Substitutions in an antibody Fv modelled against an Opitutae metallo-beta-lactamase domain protein

The target, a metallo-beta-lactamase domain-containing protein from an Opitutae bacterium, possibly represented by one domain, is: MDFQPIQITQWVSDKDKLDLFGREVDVLHVPGHCPGNVAFHVPSEGWCFVGDAIFAGSIGRTDLPGGDFATLEKSIKEKLYTLPPATSLHPGHGPDTTVEREMATNPFVPA

The starting Fv is: VH: QVQLKQSGPGLVQPGGSLSITCTVSGFTHDRYTDHWVRQSPGKGLEWLGVIFSDGSTDYNTPFTSRLSINKDNSKSQVFFKMNSLQSNDTAIYYCARVDLDLGNSMYYWGQGTLVTVSA VL: DIQMTQSPVILSVSPGERVSFSCRASQSILKNLHWYQQRTNGSPRLLIKYATELVSGIPSRFSGSGSGTDFTLSINSVESEDIADYYCQQAFGLPWTFGAGTKLELK

This is the structural model for those sequences.
């Protein structure tokens, strides 16, 4: 296991790779809800932890300071909807969903 | 080129069952959903349900008790089964594929299967 | 369920005329609106996706506009091959629903 302790000042950027208990974790920059919002994709498990970027049937707020709908839409389409269809999306709150489900059913950012 | 070919027309007695196979050829990726839509003089175009790549389904509420959609990815086939047909189930039944790379719209359609429920 | 209302039921026009088809949703569907053409004995054919996006291979005389609840499909110069029924469909939520259709015929 190549995991190293992460100090509180460590920064991550889009497409950075981390090691979590022997699992590769791809870091995805998904701004739009807030400028620094990131998602964590674990390809070996088919998981993606998306915070407040996207929810089952909805998306994160974009009307607060630092939010922008066009930016969030681009983030979701380019970073999340391009993952494998069966990838589980784990939002910061609410039920889990999948890439395919949101591409097929999300009315705010359709496929 | 992508083609959806449906099994041929059906004559069903009241209370009987309907089975339609939709065979897909020329489609080369895994980002799609498959839908069933029927068309009748009384109700026009009516969405019946969807099957996702993981095999999960959503059915239109009036049909949940009598509709089953399944698939066999190794044969590129989607199976539609509906039980307890009555005369108002007489319709043309379509399979349609959403290509998620092109958006959440039914881009590819089968030729339709005419199903007649006679008394 | 979201109701889709199309008007008029029938459009009768001469070749070369501009024609418009109306579709109204019972609630806002944002831009989740698709238009289909169906010729006699044919399957539906996708023309416009997401209210305004022309599908590849569809002639440029077709266009779509609108968002929210009110949507329009237009043909800027009708041709004889455009004789068909036209349907709108919402993809905002399941179950997906269609309008009753508008028939285009030539005088």
């Amino acid at each position: 296991m190549d995991f190293q302790p992460i100090q509180i000042t460590q920064w991550v950027s889009d497409k950075d790779k981390l090691d979590l208990f022997g699992r590769e974790v791809d870091v995805l920059h998904v701004p739009g809800h807030c400028p620094g919002n990131v998602a964590f994709h674990v390809p070996s498990e088919g998981w993606c932890f998306v915070g407040d970027a996207i929810f089952a049937g909805s998306i994160g707020r974009t009307d607060l300071p630092g939010g922008d709908f066009a930016t969030l839409e681009k983030s979701i389409k380019e970073k999340l909807y391009t993952l494998p269809p069966a990838t589980s999306l784990h939002p910061g709150h609410g039920p889990d969903t999948t890439v395919e489900r949101e591409m097929a059913t999300n009315p705010f950012v359709p496929a | 080129q992508v083609q959806l070919k449906q099994s041929g027309p059906g004559l069903v007695q009241p209370g009987g069952s309907l089975s339609i196979t939709c065979t897909v050829s020329g489609f080369t990726h895994d980002r799609y959903t498959d839908h069933w839509v029927r068309q009748s003089p009384g109700k026009g175009l009516e969405w019946l349900g969807v099957i996702f790549s993981d095999g999960s389904t959503d059915y239109n509420t009036p049909f949940t008790s009598r509709l089953s959609i399944n698939k066999d990815n190794s044969k590129s086939q989607v199976f539609f089964k509906m039980n307890s047909l009555q005369s108002n189930d007489t319709a043309i039944y379509y399979c349609a594929r959403v290509d998620l790379d092109l958006g959440n719209s039914m881009y590819y359609w089968g030729q339709g299967t005419l199903v007649t429920v006679s008394a | 369920d979201i109701q889709m209302t199309q008007s008029p039921v029938i459009l009768s026009v001469s070749p070369g005329e501009r024609v418009s088809f109306s579709c109204r949703a019972s609630q806002s569907i944002l831009k989740n609106l698709h238009w289909y053409q169906q010729r006699t004995n044919g399957s539906p054919r996708l023309l416009i996706k997401y209210a305004t996006e022309l599908v590849s291979g569809i002639p440029s005389r077709f266009s779509g506009s609108g968002s929210g609840t009110d949507f329009t499909l237009s043909i800027n110069s009708v041709e004889s091959e455009d004789i068909a029924d036209y349907y709108c469909q919402q993809a905002f939520g399941l179950p997906w629903t269609f309008g009753a259709g508008t028939k285009l015929e030539l005088k």

The site comprises helical residues Y81, V99, E100, R101, M103, A104 and T105, and loop residues T82 to P85, P107, F108, P110 and A111. Initially, VH covers the helical surface and P85, while VL meets the loop from P107 to P110. Numbering is sequential along each chain; binder residues are marked VH or VL, and unmarked residues are the target's.

Every structure and effect described here is a computational prediction, unconfirmed by experiment. Each candidate is made from, and compared with, the baseline, the best design up to that point.

The first candidate combines VH S53A with VL L30G, and predicted affinity falls sharply. VH S53 hydrogen-bonds to E100 through both backbone and side chain, and VL L30 rests on F108. Losing the hydroxyl and the leucine side chain plausibly weakens both ends of the interface, and no reliable complex emerges.

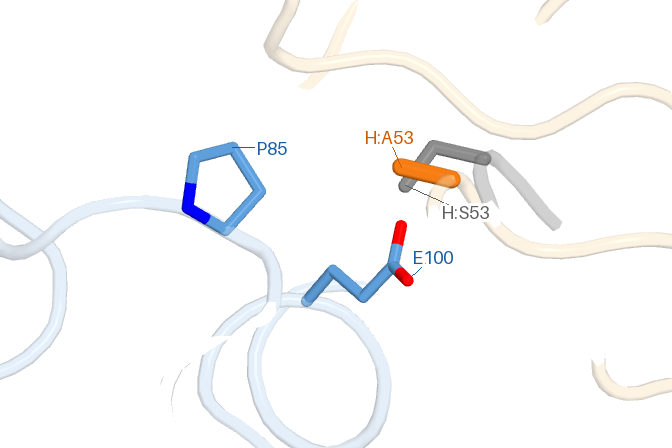
VH S53A near P85 and E100, with the old side chain gray, the new one orange and target residues blue. In every panel, a dashed line is a polar contact in that particular model; the discussion ignores those that don't recur across predictions.

VH Y32H with VL L30V is expected to reduce affinity greatly. VH Y32 only grazes E100, while the shorter valine may struggle to reach F108. The binding position becomes uncertain, so this remains conjecture.

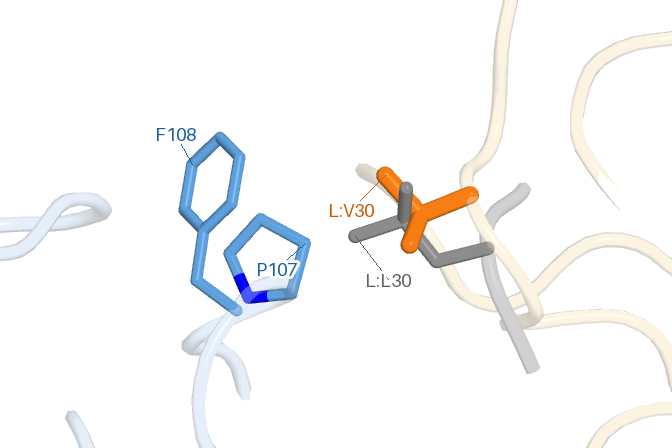
VL L30V beside P107 and F108.

With VH F52M, VH D58E and VL L30F, predicted affinity is much lower. In the baseline, VH F52 lies against E100 and R101, and VH D58 forms a salt bridge with R101. The substitutions preserve hydrophobicity or charge, yet the complex cannot be placed reliably, suggesting that shape and reach also matter.

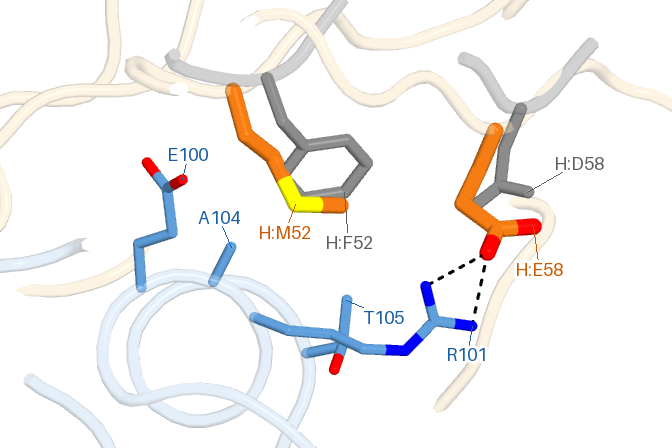
VH F52M and D58E with E100, R101, A104 and T105.

VH F52K, S53T and N104E together bring a steep fall in predicted affinity. Lysine would put a positive charge near R101, threonine adds a branch beside E100, and glutamate replaces an amide that hydrogen-bonds to the A104 backbone. Any of these could explain the lack of a settled pose.

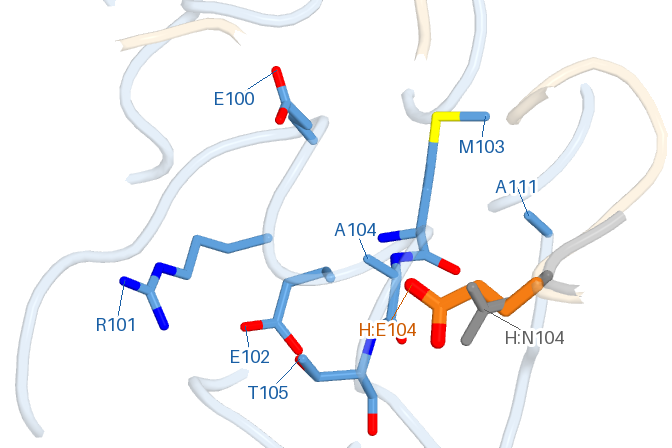
VH N104E overlaid on the baseline pose, near E100, M103, A104 and T105.

The next candidate carries VH Y32R, VL Y50I and VL F92L, and its predicted affinity is far lower. VL Y50 and VL F92 lie against P110 and P107, respectively. Aromatic faces pair well with proline rings, which branched aliphatic chains may imitate poorly, although no dependable structure is available to check.

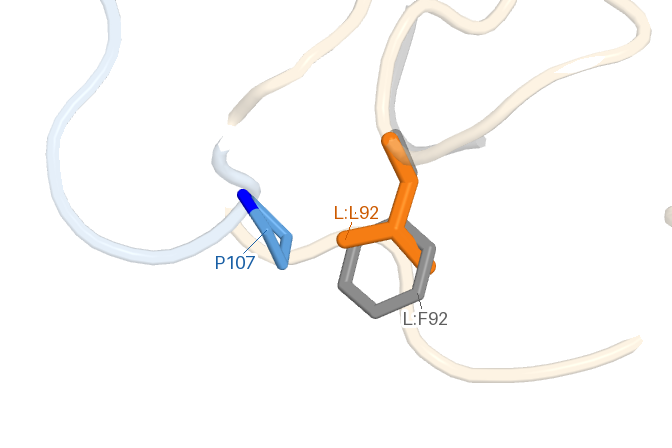
VL F92L beside P107.

VL L94Y alone is expected to enhance affinity. In CDR-L3, the leucine scarcely reaches T105, whereas tyrosine packs against it, probably because the larger ring spans the gap. VH F52 also gains contact with A104, and VH T33 loses contact with E100. This candidate becomes the baseline.

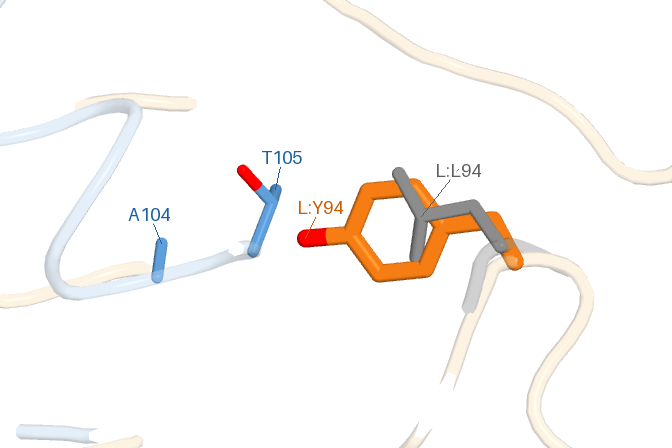
VL L94Y with A104 and T105.

For VH D30N, VH S53Y and VL F92S, predicted affinity falls. VH N30 still meets P85, but VH Y53 keeps only the backbone hydrogen bond to E100, and VL S92 merely brushes T105 and P107. New packing between VH D54 and E100 apparently fails to compensate.

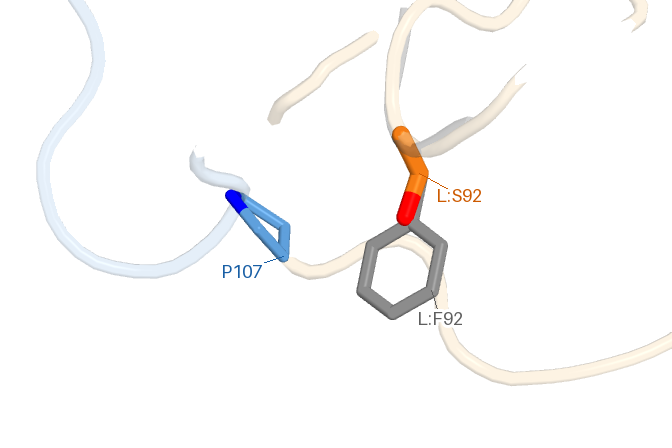
VL F92S next to P107.

Combining VH Y32L, F52Y and D54T is expected to reduce affinity substantially. VH T54 gains packing on A86 and E100 and a hydrogen bond to E100, while VH R31 gains contact with M103. However, VH L32 loses a faint touch on E100, and VH Y52 retains E100 and A104 but gives up R101 and T105. The added hydroxyl may unseat the ring from the helix.

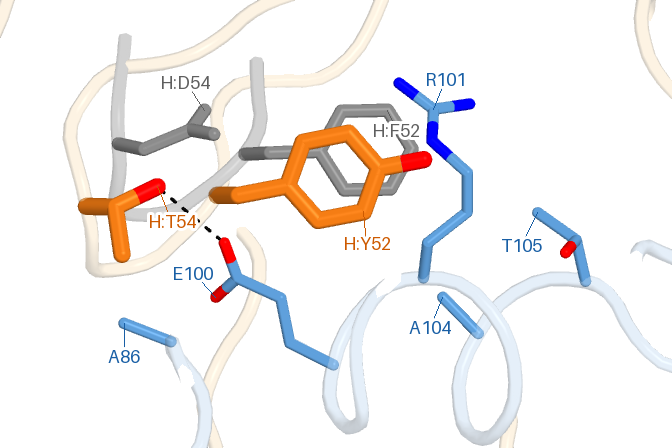
VH F52Y and D54T among A86, E100, R101, A104 and T105.

With VH T57A, G103S and M106I, predicted affinity rises. VH positions 57 and 106 have no stable target contact before or after, and VH 103 still just skims A111. Elsewhere, VH R31 recovers its starting hydrogen bonds to the Y81 and L83 backbones and its packing on M103, while VH F52 leaves A104. The benefit may be indirect, through loop conformation, and cannot be assigned to one substitution. All three enter the baseline.

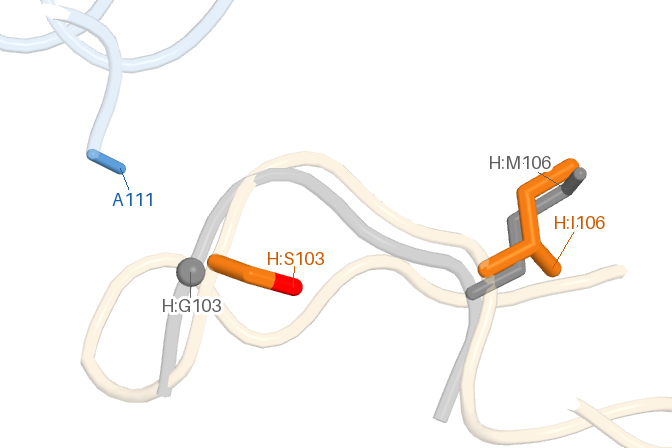
VH G103S and M106I, with A111.

VH F52V, VH S103T and VL L30M lower predicted affinity markedly. Valine lacks the broad ring that covers E100 and R101, threonine adds bulk near A111, and methionine offers F108 a more flexible partner. The model finds no convincing arrangement in which to separate these effects.

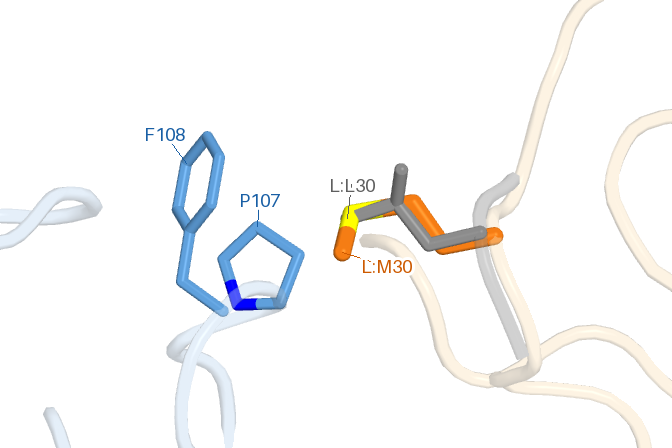
VL L30M near P107 and F108.

Pairing the reversion VH S103G with VL F92Y gives lower predicted affinity. Both positions keep their contacts, but VH R31 loses its hydrogen bonds to Y81 and L83, and VH N104 stops packing on A104. This fits an indirect role for VH S103, although the tyrosine could equally be responsible.

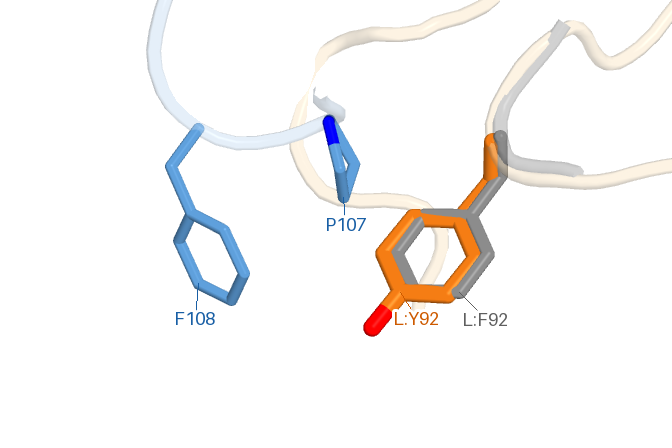
VL F92Y with P107 and F108.

Predicted affinity drops heavily with VH Y32L and VL L30D. VH position 32 stays marginal to E100, while VL D30 abandons F108 and only grazes P107. A carboxylate is probably a poor partner for this nonpolar patch, and new packing and hydrogen bonding from VH R31 to T82 do not offset the changes.

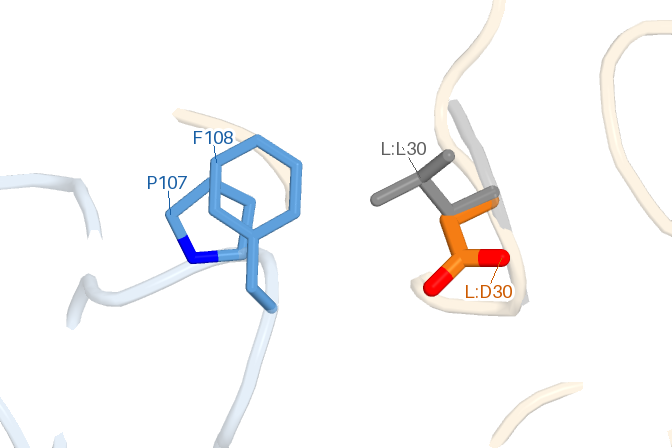
VL L30D alongside P107 and F108.

VH S56F, VH L102V and VL Y50F are expected to reduce affinity. VH F56 turns a slight touch on R101 into packing, and VH V102 remains peripheral to A111. VL F50 still covers P110 but lacks the hydrogen bond that the baseline tyrosine makes to the A111 backbone, making the missing hydroxyl a plausible cause.

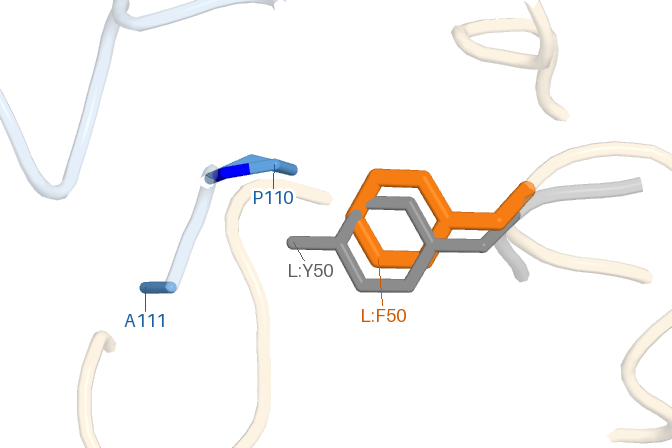
VL Y50F with P110 and A111.

When VH R31W, VH D58W and VL F92G are combined, predicted affinity is far lower. Tryptophan can reproduce neither the arginine's multiple hydrogen bonds to Y81 and L83 nor the aspartate's salt bridge with R101, and glycine leaves no ring for P107. The Fv finds no well-defined position.

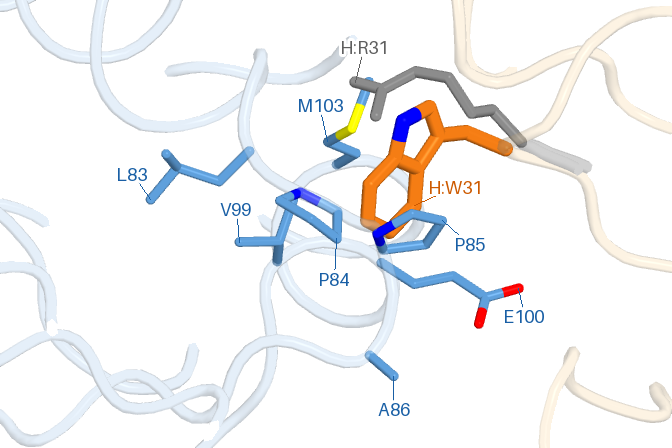
VH R31W superimposed on the baseline pose, near L83, P85, E100 and M103.

For VH H29S with VH D101N, predicted affinity is higher. Neither position contacts the target consistently, before or after. VH L100 gains packing on E100, whereas VH D30 leaves P85, VH F52 leaves E100, and VH N104 loses its hydrogen bond to A104. These contacts do not explain the gain. Both substitutions are carried forward.

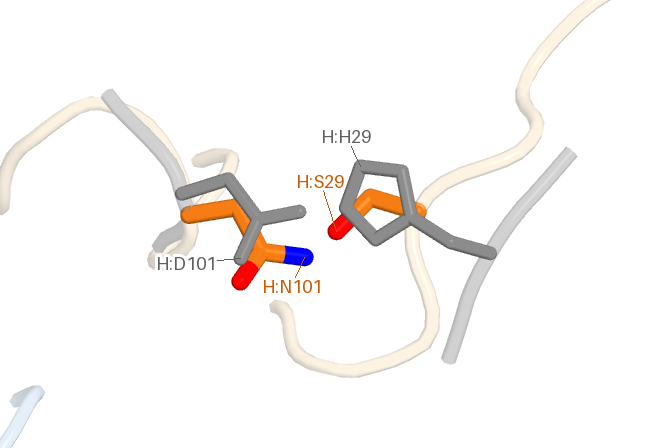
VH H29S and D101N, with no target residue close enough to be drawn.

VH F52S, VH S53D and VL L30W cause a large fall in predicted affinity. Serine removes the ring against R101, aspartate brings a like charge toward E100, and tryptophan may crowd F108. These are chemical inferences, since the pose is unresolved.

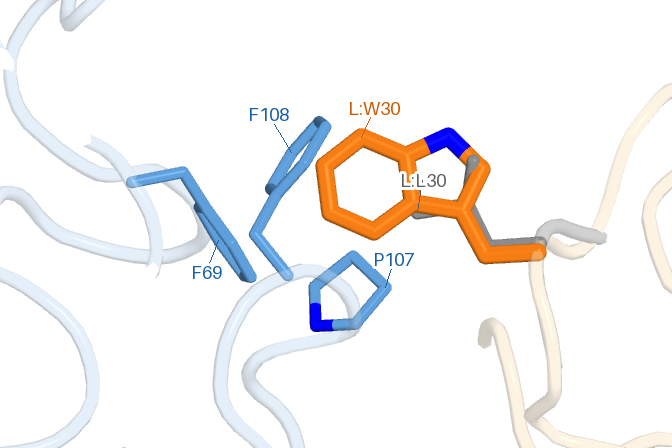
VL L30W placed on the baseline pose, with F69, P107 and F108.

VH S53P, VH D58N and VL N32Y are expected to reduce affinity severely. Proline has neither a hydroxyl nor a backbone NH to offer E100, and asparagine cannot form the salt bridge with R101. Tyrosine replaces a compact amide that packs against P107 and hydrogen-bonds to its backbone. No trustworthy complex results.

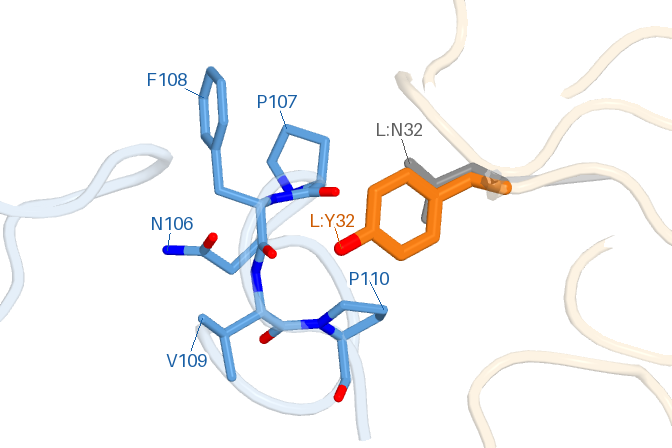
VL N32Y overlaid on the baseline pose, beside N106, P107, F108 and P110.

The best design overall carries VH H29S, T57A, D101N, G103S and M106I with VL L94Y. Its interface is confidently modelled, and its predicted affinity is much higher than that of the starting Fv. Its sequence is: VH: QVQLKQSGPGLVQPGGSLSITCTVSGFTSDRYTDHWVRQSPGKGLEWLGVIFSDGSADYNTPFTSRLSINKDNSKSQVFFKMNSLQSNDTAIYYCARVDLNLSNSIYYWGQGTLVTVSA VL: DIQMTQSPVILSVSPGERVSFSCRASQSILKNLHWYQQRTNGSPRLLIKYATELVSGIPSRFSGSGSGTDFTLSINSVESEDIADYYCQQAFGYPWTFGAGTKLELK

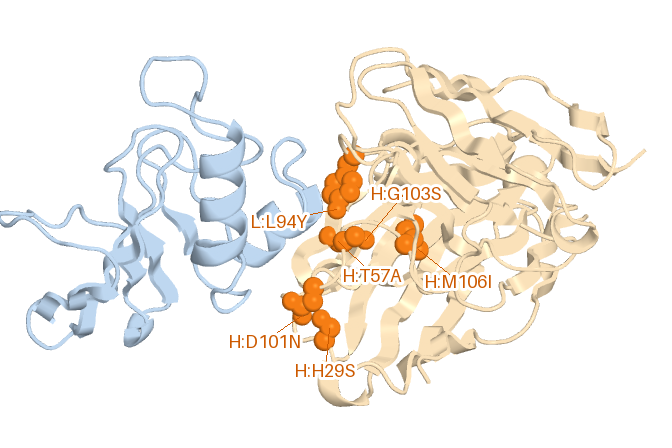
The final complex, with the target pale blue, the binder pale orange and side chains that differ from the start as orange spheres.

On the VH side, the predictions favor an arginine at VH 31 for the Y81 and L83 backbones, a small hydroxyl at VH 53 for E100, and phenylalanine at VH 52 with aspartate at VH 58 for R101. Leucine at VH 100 covers E100, M103 and A104. On the VL side, they favor leucine at VL 30 for F108, a compact amide at VL 32 and phenylalanine at VL 92 for P107, tyrosine at VL 50 for P110 and A111, and tyrosine at VL 94 for T105.

Only the VL 94 preference is isolated by a single substitution; the others rest on combined changes or persistent contacts. Within that limit, the predictions argue against stripping rings from the target's prolines, removing donors to its backbone, placing charge against F108 or like charges near E100 and R101, and assuming that conservative replacements are safe. They favor keeping the established contacts while varying residues at and behind the edge of the interface.